Interviewer: A methionine sits in a short loop between helical stretches of our target, a phage tail assembly protein from Comamonadaceae.

The target sequence is: MSTAKQSNENAAPTQAPTPIPVPAAIAVAAARKFVTLTLETPIQRGEQTITSIQLMKPRTGDLRGLSLGEVSMMKTDAVAELLLRITVPSLLKHEVAEMDVADLINCAVEITGFFASKADMASPTA

The starting minibinder is: MAFKLKLKEDNWTFLELLEYLLRILRKEEREAEKNGEDSSEISKKIRKYLRYERRFKKILANA

Computed backbone of the complex, before any changes:
């Protein structure tokens, strides 16, 4: 049974590490970085349950309006606001406000990894 | 973990939040040991977050 086109709806066919964005792939390696976190406490969104999220590497626009001092110290207000901008699926304000403390900490850790390309990545180890 | 932090009321530094979480985990570890329950997973989390705490202190000292 060959259905019409299975182009994307499941996106299933494959996402092999994609050629895609190839063109941008060269630049992308840095621009499209993300990490995946499995939440200790899944977030309920009505009928959906979010069990894991992706944190995209913040771009300058994602930091706009945030206190750089607070972001540098990973203060909770700054981290929470950044999460609204860089999570996939995008988290809602009340979801972040009710986030498990362990999950919030894990997010902050990953965010520091993105910023560490200045300090820690100068001598990163893996 | 039923205990939720209300971010709107307190703007914690990351280290303060880590210390708070470690306090909760140590309490859970002590209760598990007291009840004769397996605390190894809790202990692993404690070691993980202590490592994060040490790492962040180093980052802050360098930045």
């Amino acid at each position: 049974m060959s259905t019409a086109k299975q182009s994307n709806e499941n996106a299933a066919p494959t996402q092999a590490p994609t050629p895609i964005p190839v063109p941008a792939a060269i630049a992308v390696a840095a621009a499209r970085k993300f990490v995946t976190l499995t939440l200790e406490t899944p977030i309920q969104r009505g009928e959906q349950t979010i069990t894991s999220i992706q944190l995209m590497k913040p771009r300058t626009g994602d930091l706009r309006g945030l206190s750089l001092g607070e972001v540098s110290m990973m203060k909770t207000d700054a981290v929470a606001e950044l999460l609204l901008r860089i999570t996939v699926p995008s988290l809602l304000k009340h979801e972040v406000a009710e986030m498990d403390v362990a999950d919030l900490i894990n997010c902050a850790v990953e965010i520091t990894g993105f910023f560490a390309s200045k300090a820690d990545m100068a001598s990163p180890t893996a | 973990m039923a205990f939720k932090l209300k971010l709107k009321e307190d703007n914690w530094t990351f280290l303060e939040l880590l210390e708070y979480l470690l306090r909760i985990l140590r309490k859970e570890e002590r209760e598990a040991e007291k009840n004769g329950e397996d605390s190894s997973e809790i202990s692993k989390k404690i070691r993980k977050y202590l490592r994060y705490e040490r790492r962040f202190k180093k980052i802050l000292a360098n930045a």

Designer: Every structure and outcome here is computed, not measured. Each trial alters the binder and is compared with the incumbent, the best design so far.

Interviewer: What comes of trial 1: leucine 5 to glycine, lysine 6 to asparagine and tyrosine 20 to arginine?

Designer: It ranks about the same. With or without these loop and first-helix substitutions, the binder has no reliable placement on the target.

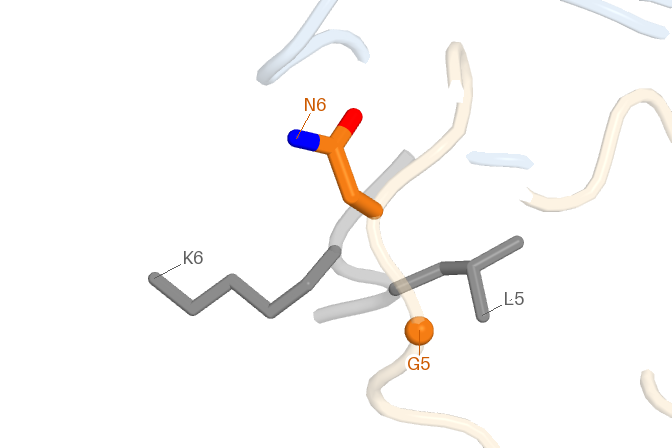
Leucine 5 to glycine and lysine 6 to asparagine, with old side chains gray, new ones orange and no target residue (otherwise blue) close enough to draw. The close-ups each come from a single predicted structure, whose polar contacts are dashed; the discussion ignores those that don't recur across predictions.

Interviewer: Trial 2 combines lysine 4 to histidine, leucine 18 to tryptophan and phenylalanine 56 to histidine.

Designer: That is a predicted loss. The substitutions span the opening loop and both helices, and no trustworthy contacts explain it.

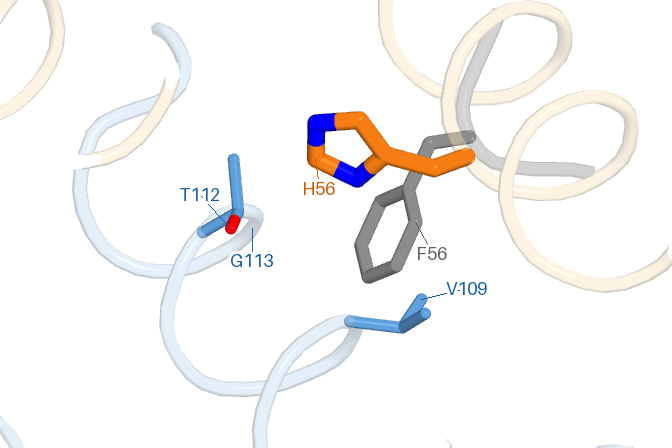
Phenylalanine 56 to histidine, overlaid near target Val109, Thr112 and Gly113.

Interviewer: And trial 3, asparagine 11 to serine?

Designer: Predicted affinity holds level. A smaller polar side chain in the loop leaves the placement unresolved.

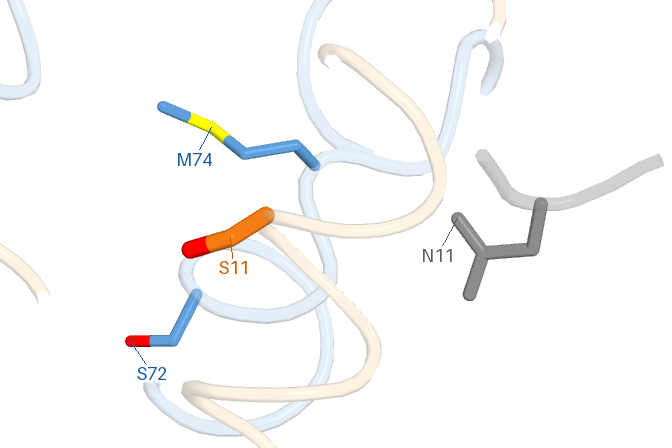
Asparagine 11 to serine, overlaid near target Ser72 and Met74.

Interviewer: Trial 4 has leucine 18 to phenylalanine, lysine 48 to isoleucine and phenylalanine 56 to tyrosine.

Designer: It ranks worse. All three lie in helices, but the pose is too uncertain to suggest a cause.

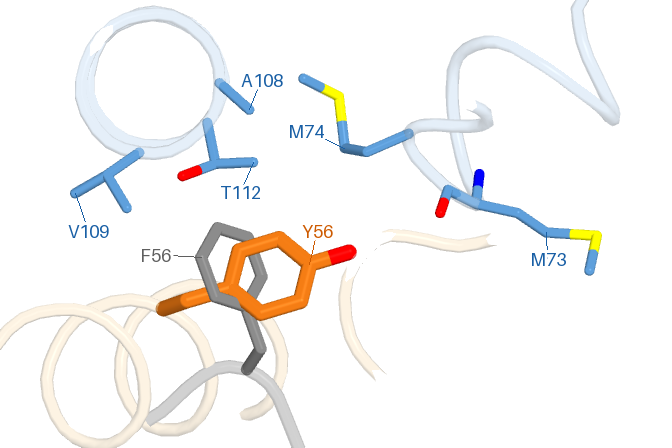
Phenylalanine 56 to tyrosine, with target Met74, Ala108 and Thr112.

Interviewer: What about leucine 5 to methionine, in trial 5?

Designer: The ranking hardly moves. The loop keeps a hydrophobic side chain, and the binder still has no definite seat.

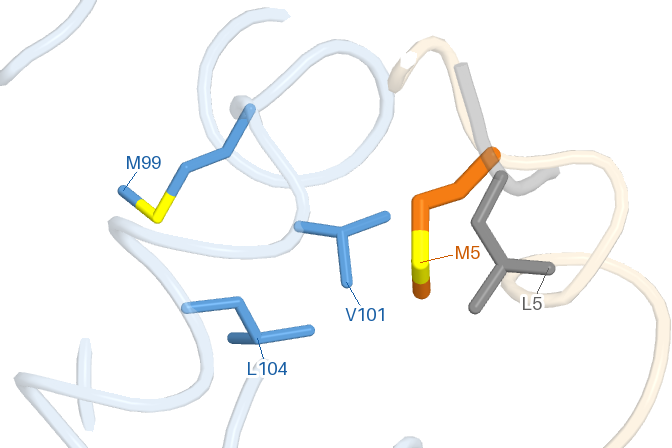
Leucine 5 to methionine, with target Met99, Val101 and Leu104.

Interviewer: Trial 6 takes asparagine 11 to tyrosine, tyrosine 20 to phenylalanine and phenylalanine 56 to threonine.

Designer: The set is computed to be unfavorable, again without a dependable pose. Every loss so far replaces binder Phe56, though never alone. The starting design remains the incumbent.

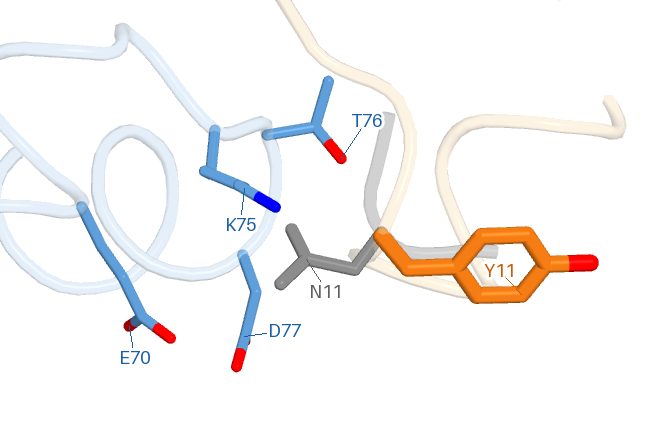
Asparagine 11 to tyrosine, with target Glu70, Lys75, Thr76 and Asp77.

Interviewer: How does trial 7, aspartate 10 to arginine, fare?

Designer: It brings a predicted gain and becomes the incumbent. The binder now has a credible pose, although its loop residue Arg10 only grazes target Thr76. Reversing the charge may suit the acidic target residues Glu70 and Asp77 near this loop, but the contact itself explains little.

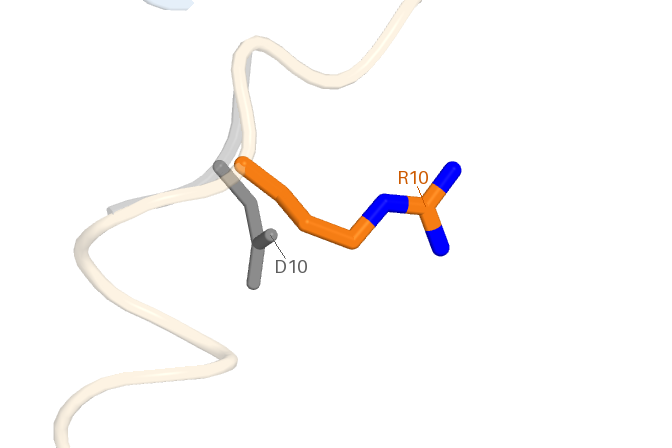
Aspartate 10 to arginine, with no target residue close enough to draw.

Interviewer: Trial 8 makes arginine 10 to glutamine, leucine 18 to tyrosine and lysine 45 to threonine.

Designer: Predicted affinity decreases sharply, and the placement becomes uncertain. In the incumbent, binder Leu18 rests against target Ile105, and binder Lys45 forms a salt bridge with target Glu40. Crowding the first contact, breaking the second or losing the arginine could each contribute.

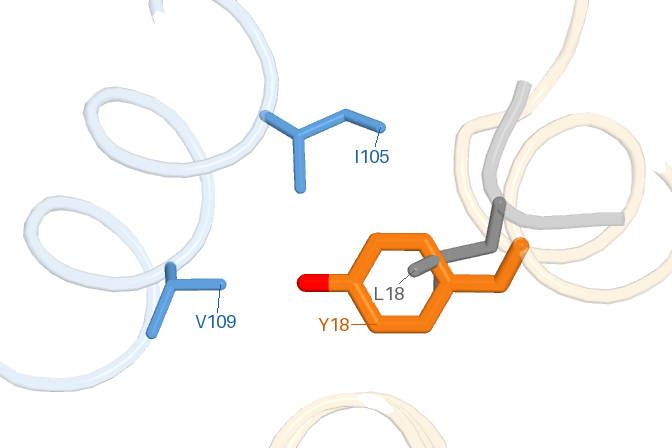
Leucine 18 to tyrosine, with target Ile105 and Val109.

Interviewer: Trial 9 is isoleucine 59 to tyrosine.

Designer: It ranks about level and is not kept. This second-helix isoleucine has no lasting contact, and the tyrosine merely brushes target Ser72 and Phe115. Elsewhere, binder Leu7 picks up target Leu104 while binder Tyr20 leaves target Val101.

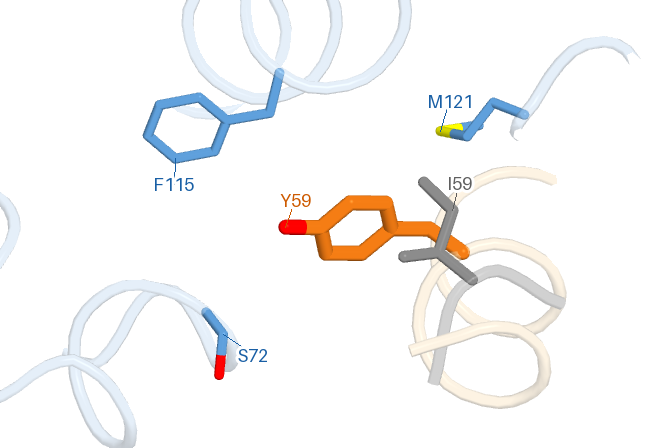
Isoleucine 59 to tyrosine, with target Ser72, Phe115 and Met121.

Interviewer: And leucine 18 to isoleucine, in trial 10?

Designer: Predicted affinity is essentially unchanged, so the incumbent stays. Either isomer covers target Ile105. Nearby packing rearranges, with gains and losses that appear to cancel.

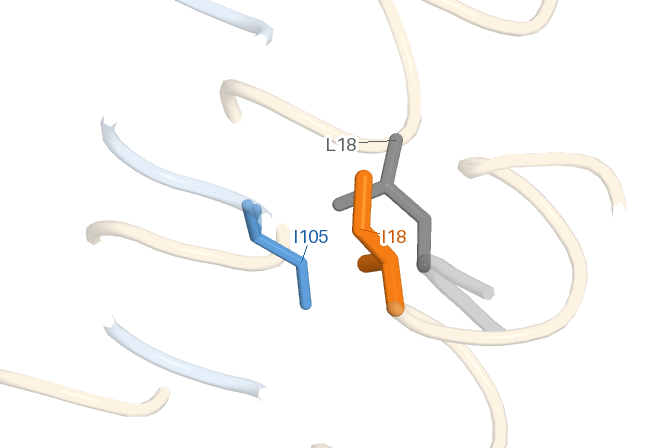
Leucine 18 to isoleucine, with target Ile105.

Interviewer: Trial 11 brings tryptophan 12 to aspartate, asparagine 62 to valine and alanine 63 to isoleucine.

Designer: It ranks worse, with no clear pose. Binder Trp12 lies against target Thr76 in the incumbent and hydrogen-bonds to it through the backbone, whereas the two terminal residues make no stable contact. That implicates the tryptophan without isolating it.

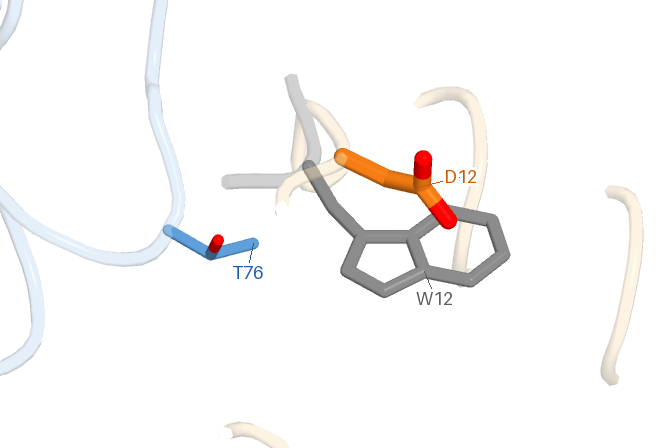
Tryptophan 12 to aspartate, with target Thr76.

Interviewer: Trial 12 joins asparagine 11 to tyrosine, leucine 18 to isoleucine and leucine 21 to tyrosine.

Designer: Predicted affinity increases, and all three carry forward. On the first helix, binder Tyr21 keeps the leucine's contacts with target Ala102 and Ile105 and also reaches Val101. Binder Tyr11 gives up the asparagine's hydrogen bonds to target Glu70, Thr76 and Asp77, and just skims Lys75. Meanwhile, binder Arg10 gains a backbone hydrogen bond with target Asp77. Broader packing and a resettled loop may both help, but no single substitution can take the credit.

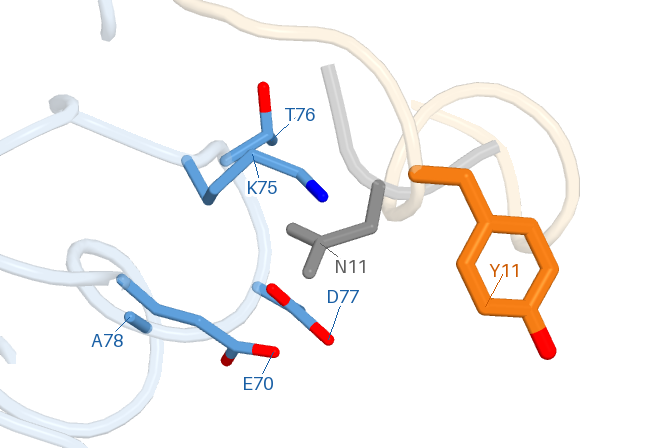
Asparagine 11 to tyrosine, with target Glu70, Lys75, Thr76 and Asp77.

Interviewer: What of trial 13: phenylalanine 3 to methionine, lysine 4 to proline and leucine 17 to arginine?

Designer: The predicted loss is large, and no reliable pose survives. In the incumbent, binder Phe3 contacts target Val101, binder Lys4 meets target Glu98, and binder Leu17 sits against target Thr76 and Ile105. Arginine may bury a charge there, or proline may distort the loop.

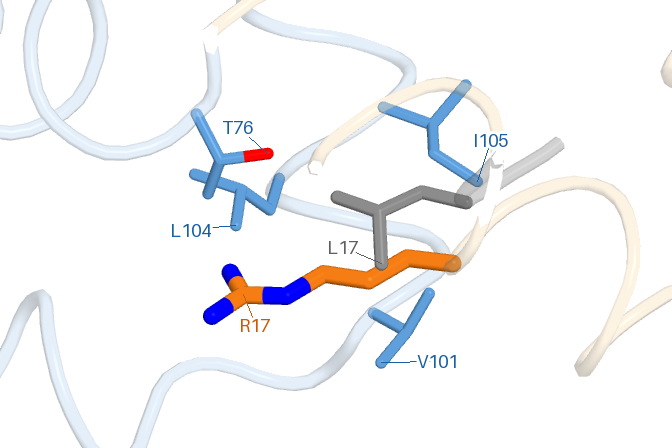
Leucine 17 to arginine, overlaid on the earlier pose with target Thr76, Val101, Leu104 and Ile105.

Interviewer: Trial 14 has threonine 13 to serine, isoleucine 59 to tyrosine and alanine 63 to glutamine.

Designer: A large predicted gain makes this the incumbent. Where binder Ile59 meets only target Thr112, the tyrosine nestles against target Ser72, Met74, Thr112 and Phe115 and hydrogen-bonds to the Ser72 backbone. Binder Gln63 leans on target Met73, which the alanine scarcely reaches. Binder Ser13 trades packing against target Lys75 for a light touch on Thr76, and binder Phe3 and Lys4 release target Val101 and Glu98.

The same tyrosine makes little difference alone in trial 9, so any benefit probably depends on its companions or on the substitutions from trial 12.

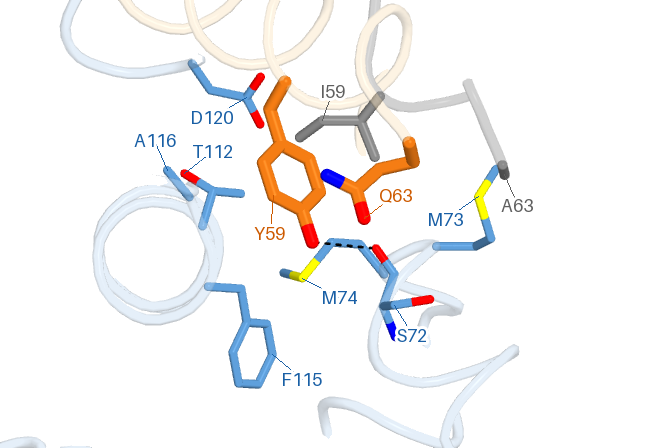
Isoleucine 59 to tyrosine and alanine 63 to glutamine, with target Ser72, Met73, Met74, Thr112 and Phe115.

Interviewer: Trial 15 is phenylalanine 56 to tyrosine by itself.

Designer: It is computed to be strongly unfavorable. The phenylalanine, on the second helix, fits among target Met74, Ala108 and Thr112. Tyrosine adds a hydrogen bond to the backbone of target Met73 but loses Ala108. The pose shifts, and binder Phe14 exchanges target Thr76, Val79 and Leu104 for Ile105. A buried hydroxyl needs a partner, and satisfying this one seems to cost too much packing.

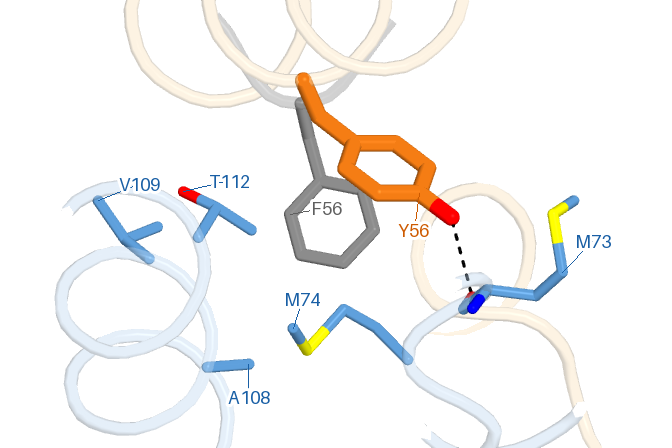
Phenylalanine 56 to tyrosine, with target Met73, Met74, Ala108 and Thr112.

Interviewer: And trial 16: methionine 1 to serine, leucine 17 to threonine and tyrosine 59 to glutamate?

Designer: It ranks far worse. Binder Glu59 holds none of the tyrosine's contacts, binder Ser1 loses a faint touch on target Lys93, and binder Thr17 still meets target Ile105. The binder moves, parting its Phe56 from target Ala108 and its Leu60 from target Met73. Swapping a ring for a charge beside a largely nonpolar patch is a plausible cause, though not an isolated one.

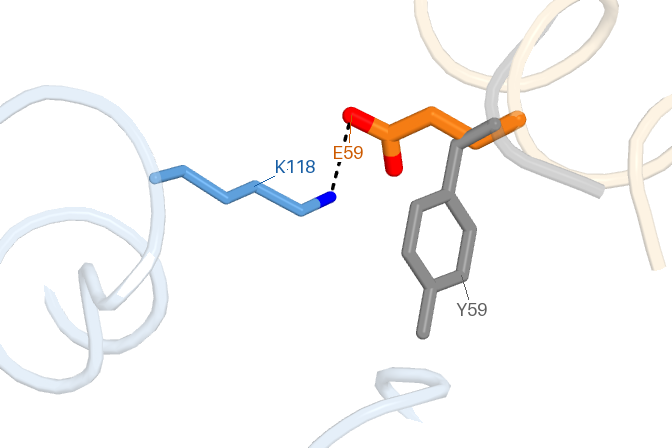
Tyrosine 59 to glutamate, overlaid near target Lys118.

Interviewer: Which design is best overall?

Designer: The one from trial 14, which ranks far better than the start and has a confidently predicted interface. It carries Arg10, Tyr11, Ser13, Ile18, Tyr21, Tyr59 and Gln63.

Its sequence is: MAFKLKLKERYWSFLELIEYYLRILRKEEREAEKNGEDSSEISKKIRKYLRYERRFKKYLANQ

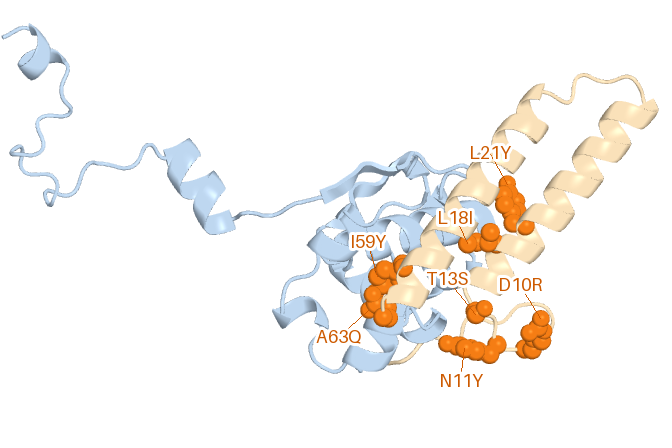
The whole final complex, with the target pale blue, the binder pale orange and side chains that differ from the start as orange spheres.

Interviewer: So what does this target want from a binder?

Designer: The predictions favor aromatic rings around that loop methionine, target Met74. Binder Phe14 and Phe56 supply nonpolar rings that also reach target Ala108, while binder Tyr59 adds packing and a backbone hydrogen bond. Beside them, binder Leu60 and Gln63 cover target Met73.

They also favor hydrophobic side chains around target Ile105, supplied by binder Leu17, Tyr21, Tyr49 and either leucine or isoleucine at 18. Polar links run from binder Lys45 to target Glu40, from binder Tyr49 to target Asn106, and from the backbone of binder Trp12 to target Thr76. At binder position 10, arginine is preferred to aspartate.

The clearest thing to avoid is a hydroxyl on the ring at binder position 56. Charges at binder positions 12, 17 and 59 and aromatic bulk at 18 also look unfavorable, although that evidence comes only from combined substitutions.